Designing a minibinder against the bacterial phosphocarrier protein HPr

Target sequence, HPr: MKSFDYVMTAPEGIHSRPAGALVKKAQEFESEILVSFGGKSANARKLFALMKLGVKRGDTVSVTAEGADEELASSAMADFLASHF

Starting binder, 73 residues: PDLLEEVLEQSMRDALEEIDASGDSPEEKDRKVREILDFNRRHLGRPFRRVVRRMRRRGLLSRRHLRILREVQ

The two are predicted to dock like this:
């Protein structure tokens, strides 16, 4: 299992169009990718669960990746968040 | 193709099919379908309307789904 924290900088947080892009990025990997905030966790492949987390700009999320490609998935997700969120 | 609409359509299909296939009572199915459609309408606006139109044209929405869509305007 690989894990990291990320501070959201995207003005709308995890919402509509950015959330859709996150779902598609997560689909590239075999690993189960979870985004956690405020005591809740959402599978990064599930659009509605992600949006219901209520993550806004300035919030810190925890991201975990667990699976055969967890190191690649974790690294790619960190880069993706830094570039889009 | 619009990436958000592609993801939204698949997410809606998955959620609605799961509710339809569940052992829930008809009233619980109605409530769950309404909750999903209300959420999508409120937070996704125009992309939601486009996806619904496409799904309706392709016959992907049941009688329950169509009835509740009219109620959540």
């Amino acid at each position: 299992m690989k894990s990291f924290d990320y501070v959201m900088t995207a003005p709308e947080g995890i919402h509509s169009r950015p959330a859709g892009a996150l779902v598609k990025k997560a689909q590239e990997f075999e690993s189960e990718i979870l985004v956690s905030f405020g005591g809740k966790s959402a599978n990064a492949r599930k659009l509605f669960a992600l949006m219901k987390l209520g993550v806004k700009r300035g919030d810190t999320v925890s991201v975990t990746a667990e699976g055969a490609d967890e190191e690649l998935a974790s690294s790619a997700m960190a880069d993706f968040l830094a570039s889009h969120f | 193709p619009d990436l958000l609409e592609e993801v939204l359509e698949q997410s809606m299909r998955d959620a609605l099919e799961e509710i339809d296939a569940s052992g829930d009572s008809p009233e619980e199915k109605d409530r769950k379908v309404r909750e999903i459609l209300d959420f999508n309408r409120r937070h996704l606006g125009r992309p939601f309307r486009r996806v619904v139109r496409r799904m309706r044209r392709r016959g992907l929405l049941s009688r329950r789904h169509l009835r509740i869509l009219r109620e959540v305007q």

The site spans two stretches of HPr: H15 to K24, and R45 to K52, which includes the hydrophobic L47, F48 and M51. From the binder's opening loop, D2 pairs with target R17 and L3 touches target A21 and K24. Binder helix 1 runs across both stretches, while helix 2 meets target F48, M51 and K52.

All structures and binding outcomes here come from computation, not from measurement. Each step modifies the best design so far, called the parent sequence.

Step 1. L4E replaces a helix 1 leucine that rests against target S16 and R17. Set against the parent sequence, the variant is predicted to be a far weaker binder and is dropped. E4 finds no lasting partner, and several contacts elsewhere rearrange. Even beside an arginine, this position seems to need nonpolar packing more than a negative charge.

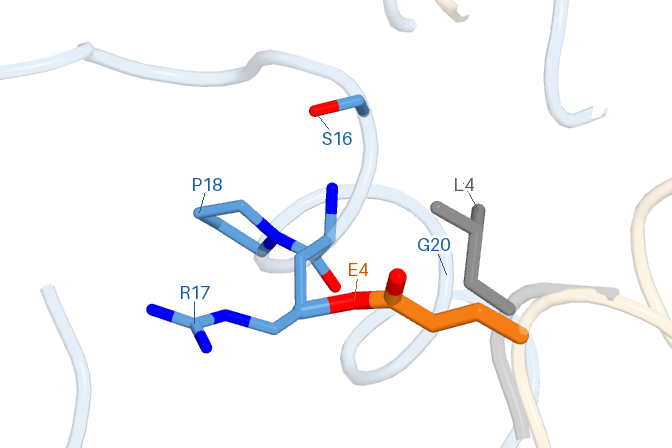
L4E beside target S16, R17, P18 and G20, with the old side chain gray, the new one orange and target residues blue. The close-ups each come from a single predicted structure, whose polar contacts are dashed; the text counts only contacts that most of the models share.

Step 2. L44F changes a helix 2 leucine that touches target M51. Once it is introduced, the modelled interaction strengthens, and the variant becomes the parent sequence. F44 reaches target S16 and L47 as well as M51. Binder F39 gains target F48 and binder H43 gains M51, although binder L8 loses L47. The larger ring plausibly fills this part of the interface better in the current background.

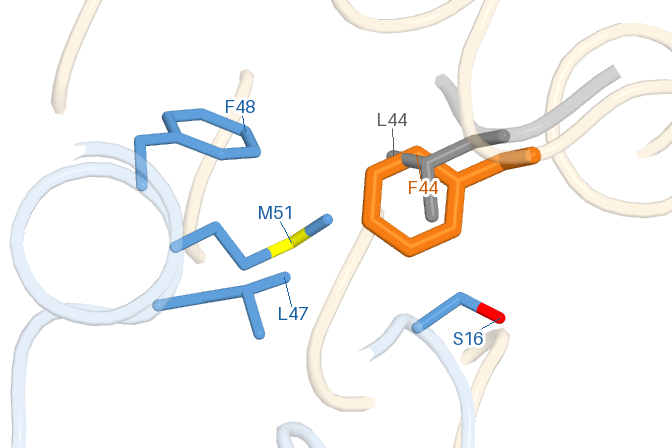
L44F with target S16, L47, F48 and M51.

Step 3. L3Q+S11I+I36L+F39Q alters residues across the site: L3 touches target A21 and K24, S11 target L47 and F48, I36 target F48, and F39 target F48, M51 and K52. With these substitutions, affinity is expected to fall sharply, so the parent sequence stays. No reliable bound arrangement emerges. Losing the F39 ring is one possible cause, but the effects cannot be separated.

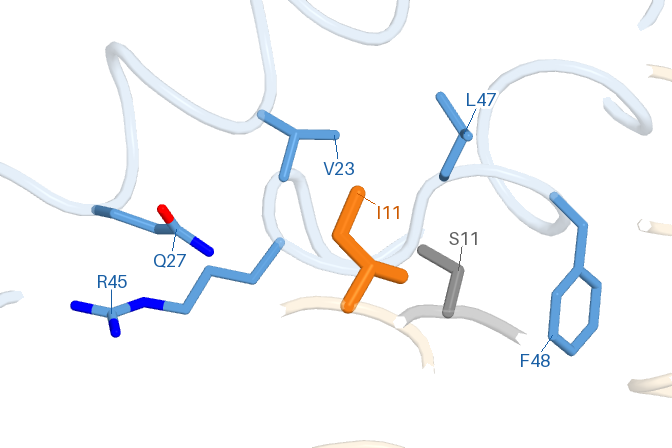
S11I with target V23, Q27, R45, L47 and F48.

Step 4. L8Y replaces a helix 1 leucine lying against target F48. The variant is computed to bind far more weakly than the parent sequence and is set aside. Y8 still touches F48, but binder V7 loses target G20 and L47, and binder L3 loses target A21. The longer, more polar side chain may keep helix 1 from seating closely.

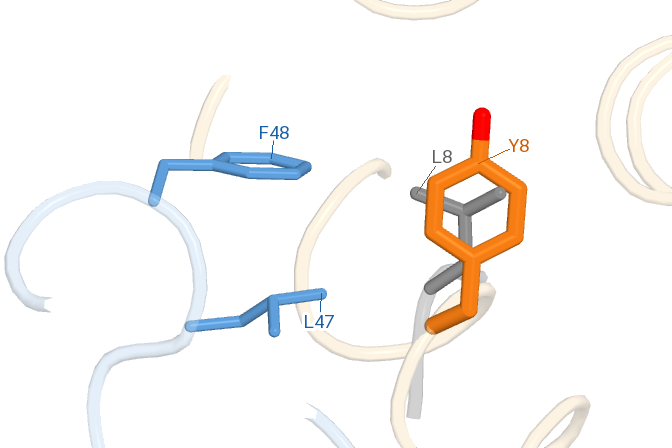
L8Y next to target L47 and F48.

Step 5. L8W+S11V+F39W+F44Y enlarges four residues that together cover target S16, L47, F48, M51 and K52. Once they are introduced, the predicted interaction weakens greatly, and none is kept. The binder can no longer be placed with confidence. Crowding over the hydrophobic patch is a reasonable guess, though no single substitution can be blamed.

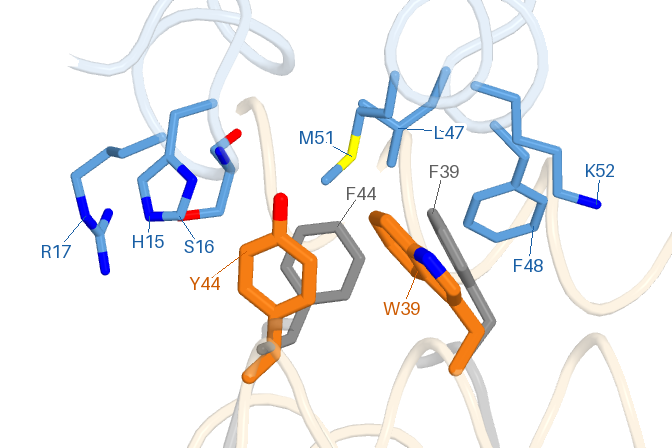
F44Y and F39W, laid onto the earlier design's pose, near target S16, L47, F48, M51 and K52.

Step 6. In E6D+S11L+I36L+H43S, the original E6 only grazes target K24, S11 touches target L47 and F48, I36 meets F48, and H43 meets target M51. Affinity is predicted to drop steeply, and the parent sequence stands. The binding geometry is too uncertain for contacts to explain the loss. As in steps 3 and 5, position 11 receives a hydrophobic side chain, which is suggestive, but it never does so alone.

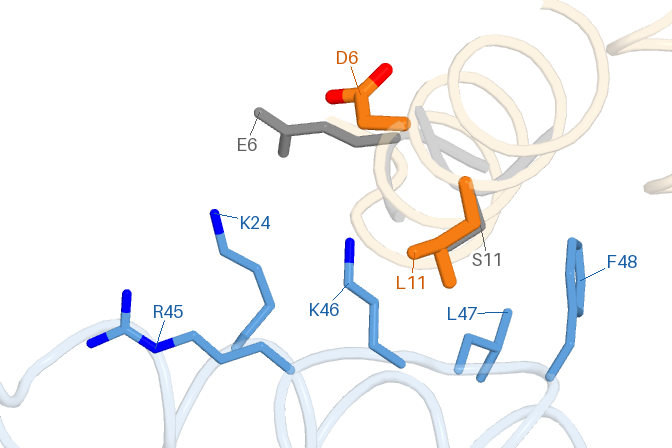
S11L and E6D, laid onto the earlier design's pose, near target K24, K46, L47 and F48.

Step 7. A15M+I36K+F44Q+P47Q changes A15 and I36, both against target F48, along with F44, which covers target S16, L47 and M51, and P47, which brushes target R17 from helix 3. This variant is a far weaker binder in the prediction and is discarded. It has no dependable placement on HPr. Putting polar groups where two hydrophobic side chains met the patch could contribute.

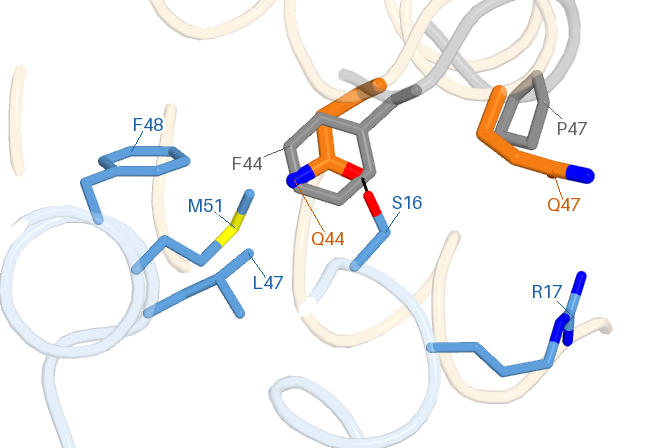
F44Q and P47Q with target S16, R17, L47, F48 and M51.

Step 8. S11D replaces the helix 1 serine that sits against target L47 and F48. Once it is introduced, the modelled interaction strengthens greatly, and the substitution is carried forward. D11 hydrogen bonds to the backbone of target L47 and F48 and lies against K46 and L47. Binder D14 gains a salt bridge to target K46. Binder L8 shifts from F48 to L47, and binder E35 gains F48 while M12 and N40 lose it. Target L47 and F48 begin a helix, where backbone NH groups typically lack partners, so the carboxylate probably caps that helix end.

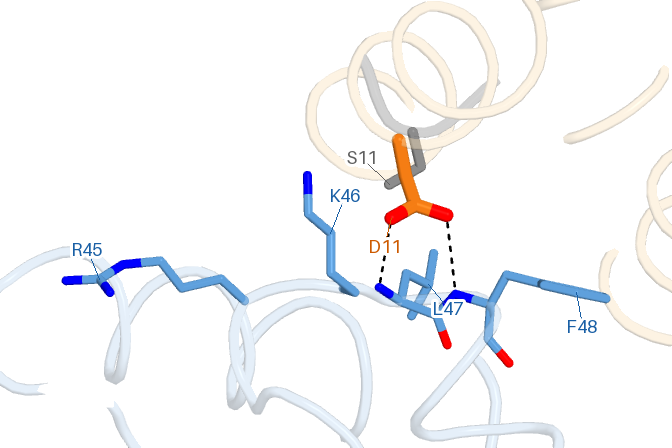
S11D with target R45, K46, L47 and F48.

Step 9. I36L changes a helix 2 residue in contact with target F48. Predicted affinity stays about where it was, and the parent sequence is retained. L36 touches the same ring, which suggests that side chain branching matters little here.

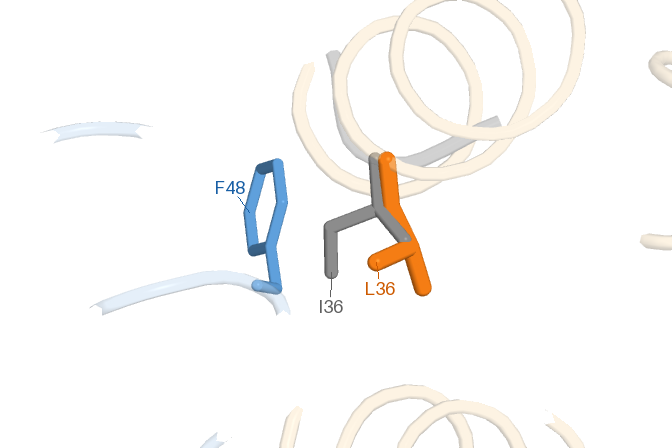
I36L beside target F48.

Step 10. A15V enlarges a helix 1 alanine that now has no persistent target contact. Compared with the parent sequence, the variant is modelled as an equivalent binder and is not adopted. V15 does not engage HPr either. Binder D11 and D14 lose their contacts with target K46, so those are probably not the main source of the gain in step 8.

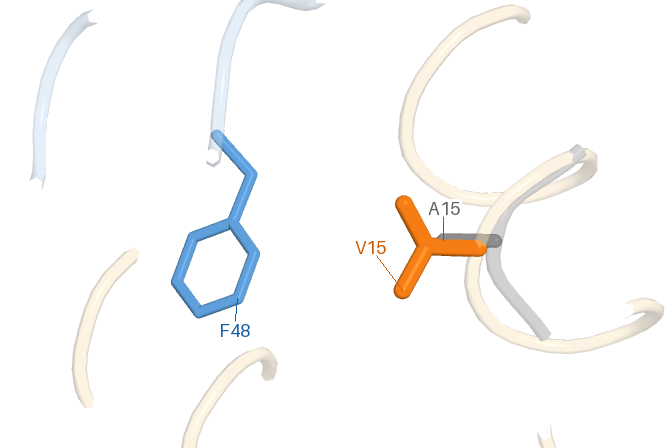
A15V with target F48.

Step 11. R58A removes a helix 3 arginine that lies away from the target. With alanine in place, the computed interaction persists essentially unaltered, and the parent sequence stays. A58 also touches nothing on HPr, which likely explains the indifference.

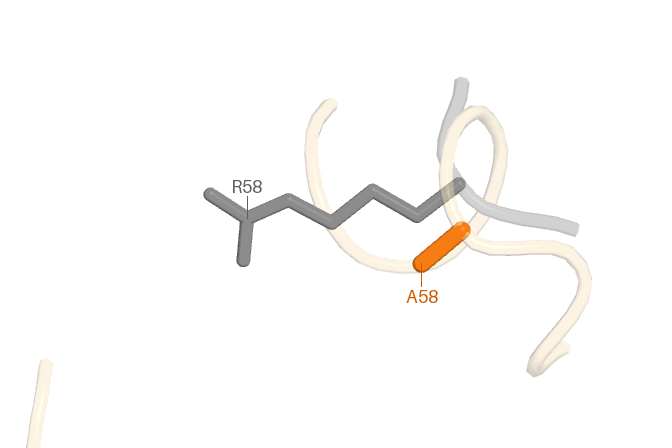
R58A, with no target residue near enough to draw.

Step 12. D2F+L3Q+I36W+F44T replaces D2, which forms a salt bridge with target R17, and L3, I36 and F44, which touch target K24, F48 and the S16, L47 and M51 surface, respectively. Affinity is expected to decrease greatly, and the set is rejected. F2 has no stable partner and T44 keeps only S16, while Q3 and W36 still reach K24 and F48. Binder D11 loses target K46, and binder R50 is no longer near the like charge of target R17. The missing salt bridge and reduced coverage at position 44 are plausible causes, but neither is isolated.

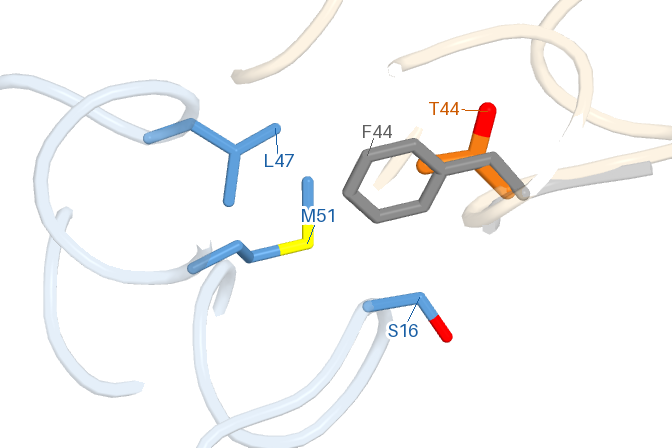
F44T with target S16, L47 and M51.

Step 13. E17A changes a binder helix 1 glutamate with no regular contact on HPr. The variant is predicted to bind about as well as the parent sequence, which remains in place. The alanine makes no contact either, so this charge appears dispensable.

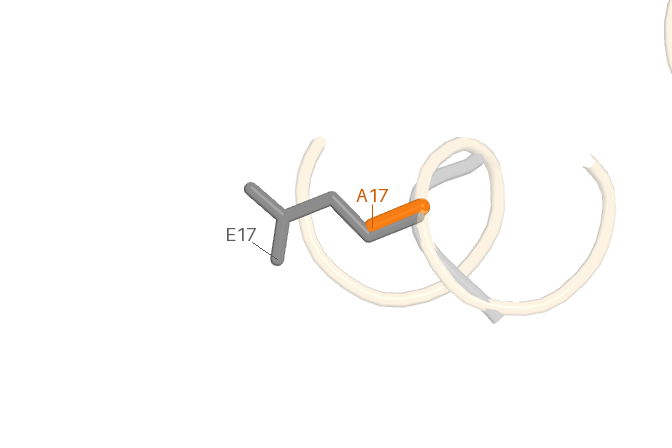
E17A, with no target residue within drawing range.

Step 14. A15V+R31E+I36L+F44L combines two positions that do not engage the target, A15 and R31, with I36, on target F48, and F44, on target S16, L47 and M51. Once these are introduced, the predicted interaction strengthens, and all four enter the parent sequence. V15 and E31 stay clear of HPr, L36 keeps F48, and L44 keeps S16 and M51. Binder D11 and D14 lose target K46, and binder R50 no longer sits close to target R17.

Relief of that repulsion might help, but it also occurs in step 12, and the contacts do not clearly explain the gain. A15V and I36L were each neutral alone, and R31E is untested alone. F44L reverses step 2, so the preference between leucine and phenylalanine may depend on the surrounding sequence.

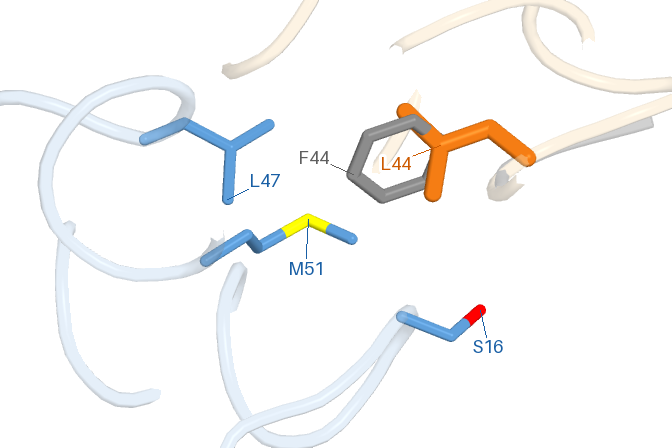
F44L with target S16, L47 and M51.

Step 15. L8R replaces the helix 1 leucine that now rests on target L47. With this substitution, computed affinity falls a long way, and leucine stays. No trustworthy complex is obtained. Together with L8Y, this suggests a close, nonpolar space that suits neither extra length nor charge.

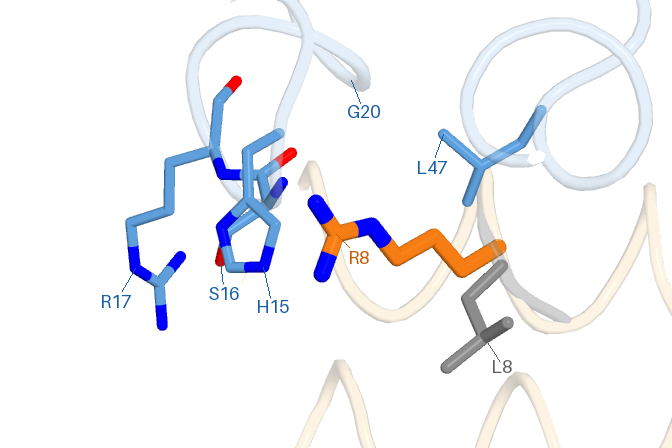
L8R, laid onto the earlier design's pose, near target H15, S16, R17, G20 and L47.

Step 16. L36N puts a polar amide in place of a leucine touching target F48. Set against the parent sequence, the variant is predicted to be an equivalent binder and is not taken up. N36 still lies against F48, so this contact apparently does not require a hydrophobic side chain.

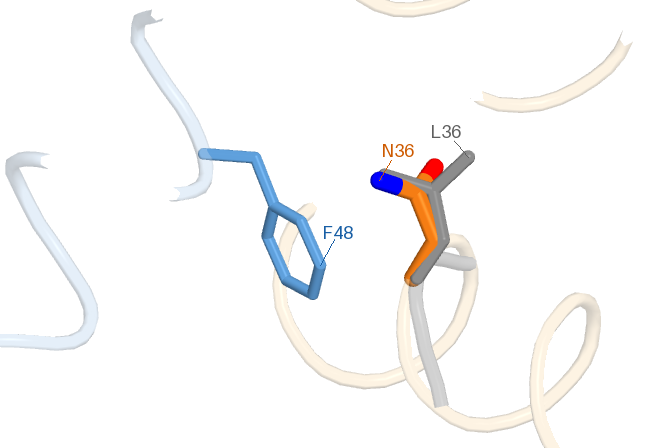
L36N beside target F48.

Step 17. L3E changes the loop leucine that touches target A21 and K24. Once it is introduced, the modelled interaction holds roughly steady, and the parent sequence is kept. E3 stays against K24, without a salt bridge, and loses A21. Binder V7 loses target G20, while binder H43 gains a hydrogen bond to target H15. These changes may offset each other, or the loop may simply be tolerant.

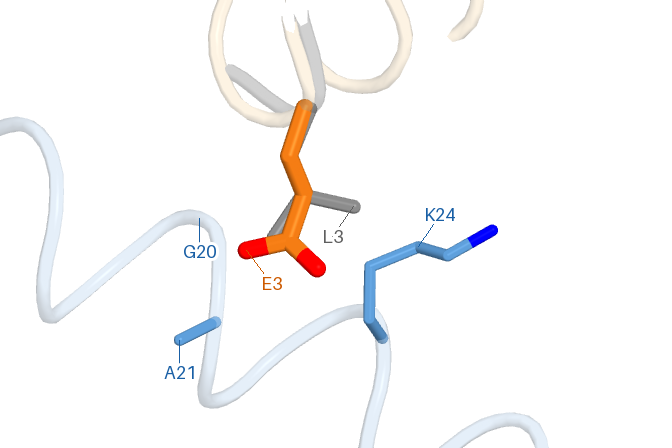
L3E with target G20, A21 and K24.

The best design overall comes from step 14 and is predicted to bind far better than the start, with a confidently modelled interface. It carries S11D+A15V+R31E+I36L, with position 44 back at leucine.

Final sequence: PDLLEEVLEQDMRDVLEEIDASGDSPEEKDEKVRELLDFNRRHLGRPFRRVVRRMRRRGLLSRRHLRILREVQ

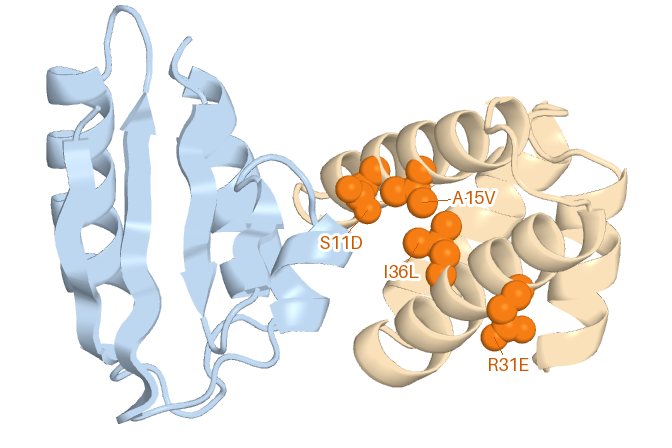
The final complex, with the target pale blue, the binder pale orange and side chains that differ from the start as orange spheres.

For this target, the predictions favor an aspartate at binder position 11, hydrogen bonded to the backbone of target L47 and F48, with nonpolar packing alongside. On helix 1, that means L4 against target S16 and R17, and L8 against target L47. Binder V7, never varied, spans target G20, V23, K24 and L47. On helix 2, the favored designs have leucine or phenylalanine at position 44, over target S16 and M51, and keep F39 over target F48, M51 and K52. Salt bridges from binder D2 to target R17 and binder E35 to target K52 complete the interface, though neither these residues nor F39 is tested alone.

Binder positions 3, 15, 17, 36 and 58 tolerate the single substitutions tried. The predictions argue against glutamate at position 4 and tyrosine or arginine at position 8. Less certainly, since the evidence comes from combined substitutions, they also disfavor hydrophobic residues at position 11, polar ones at position 44 and replacing F39.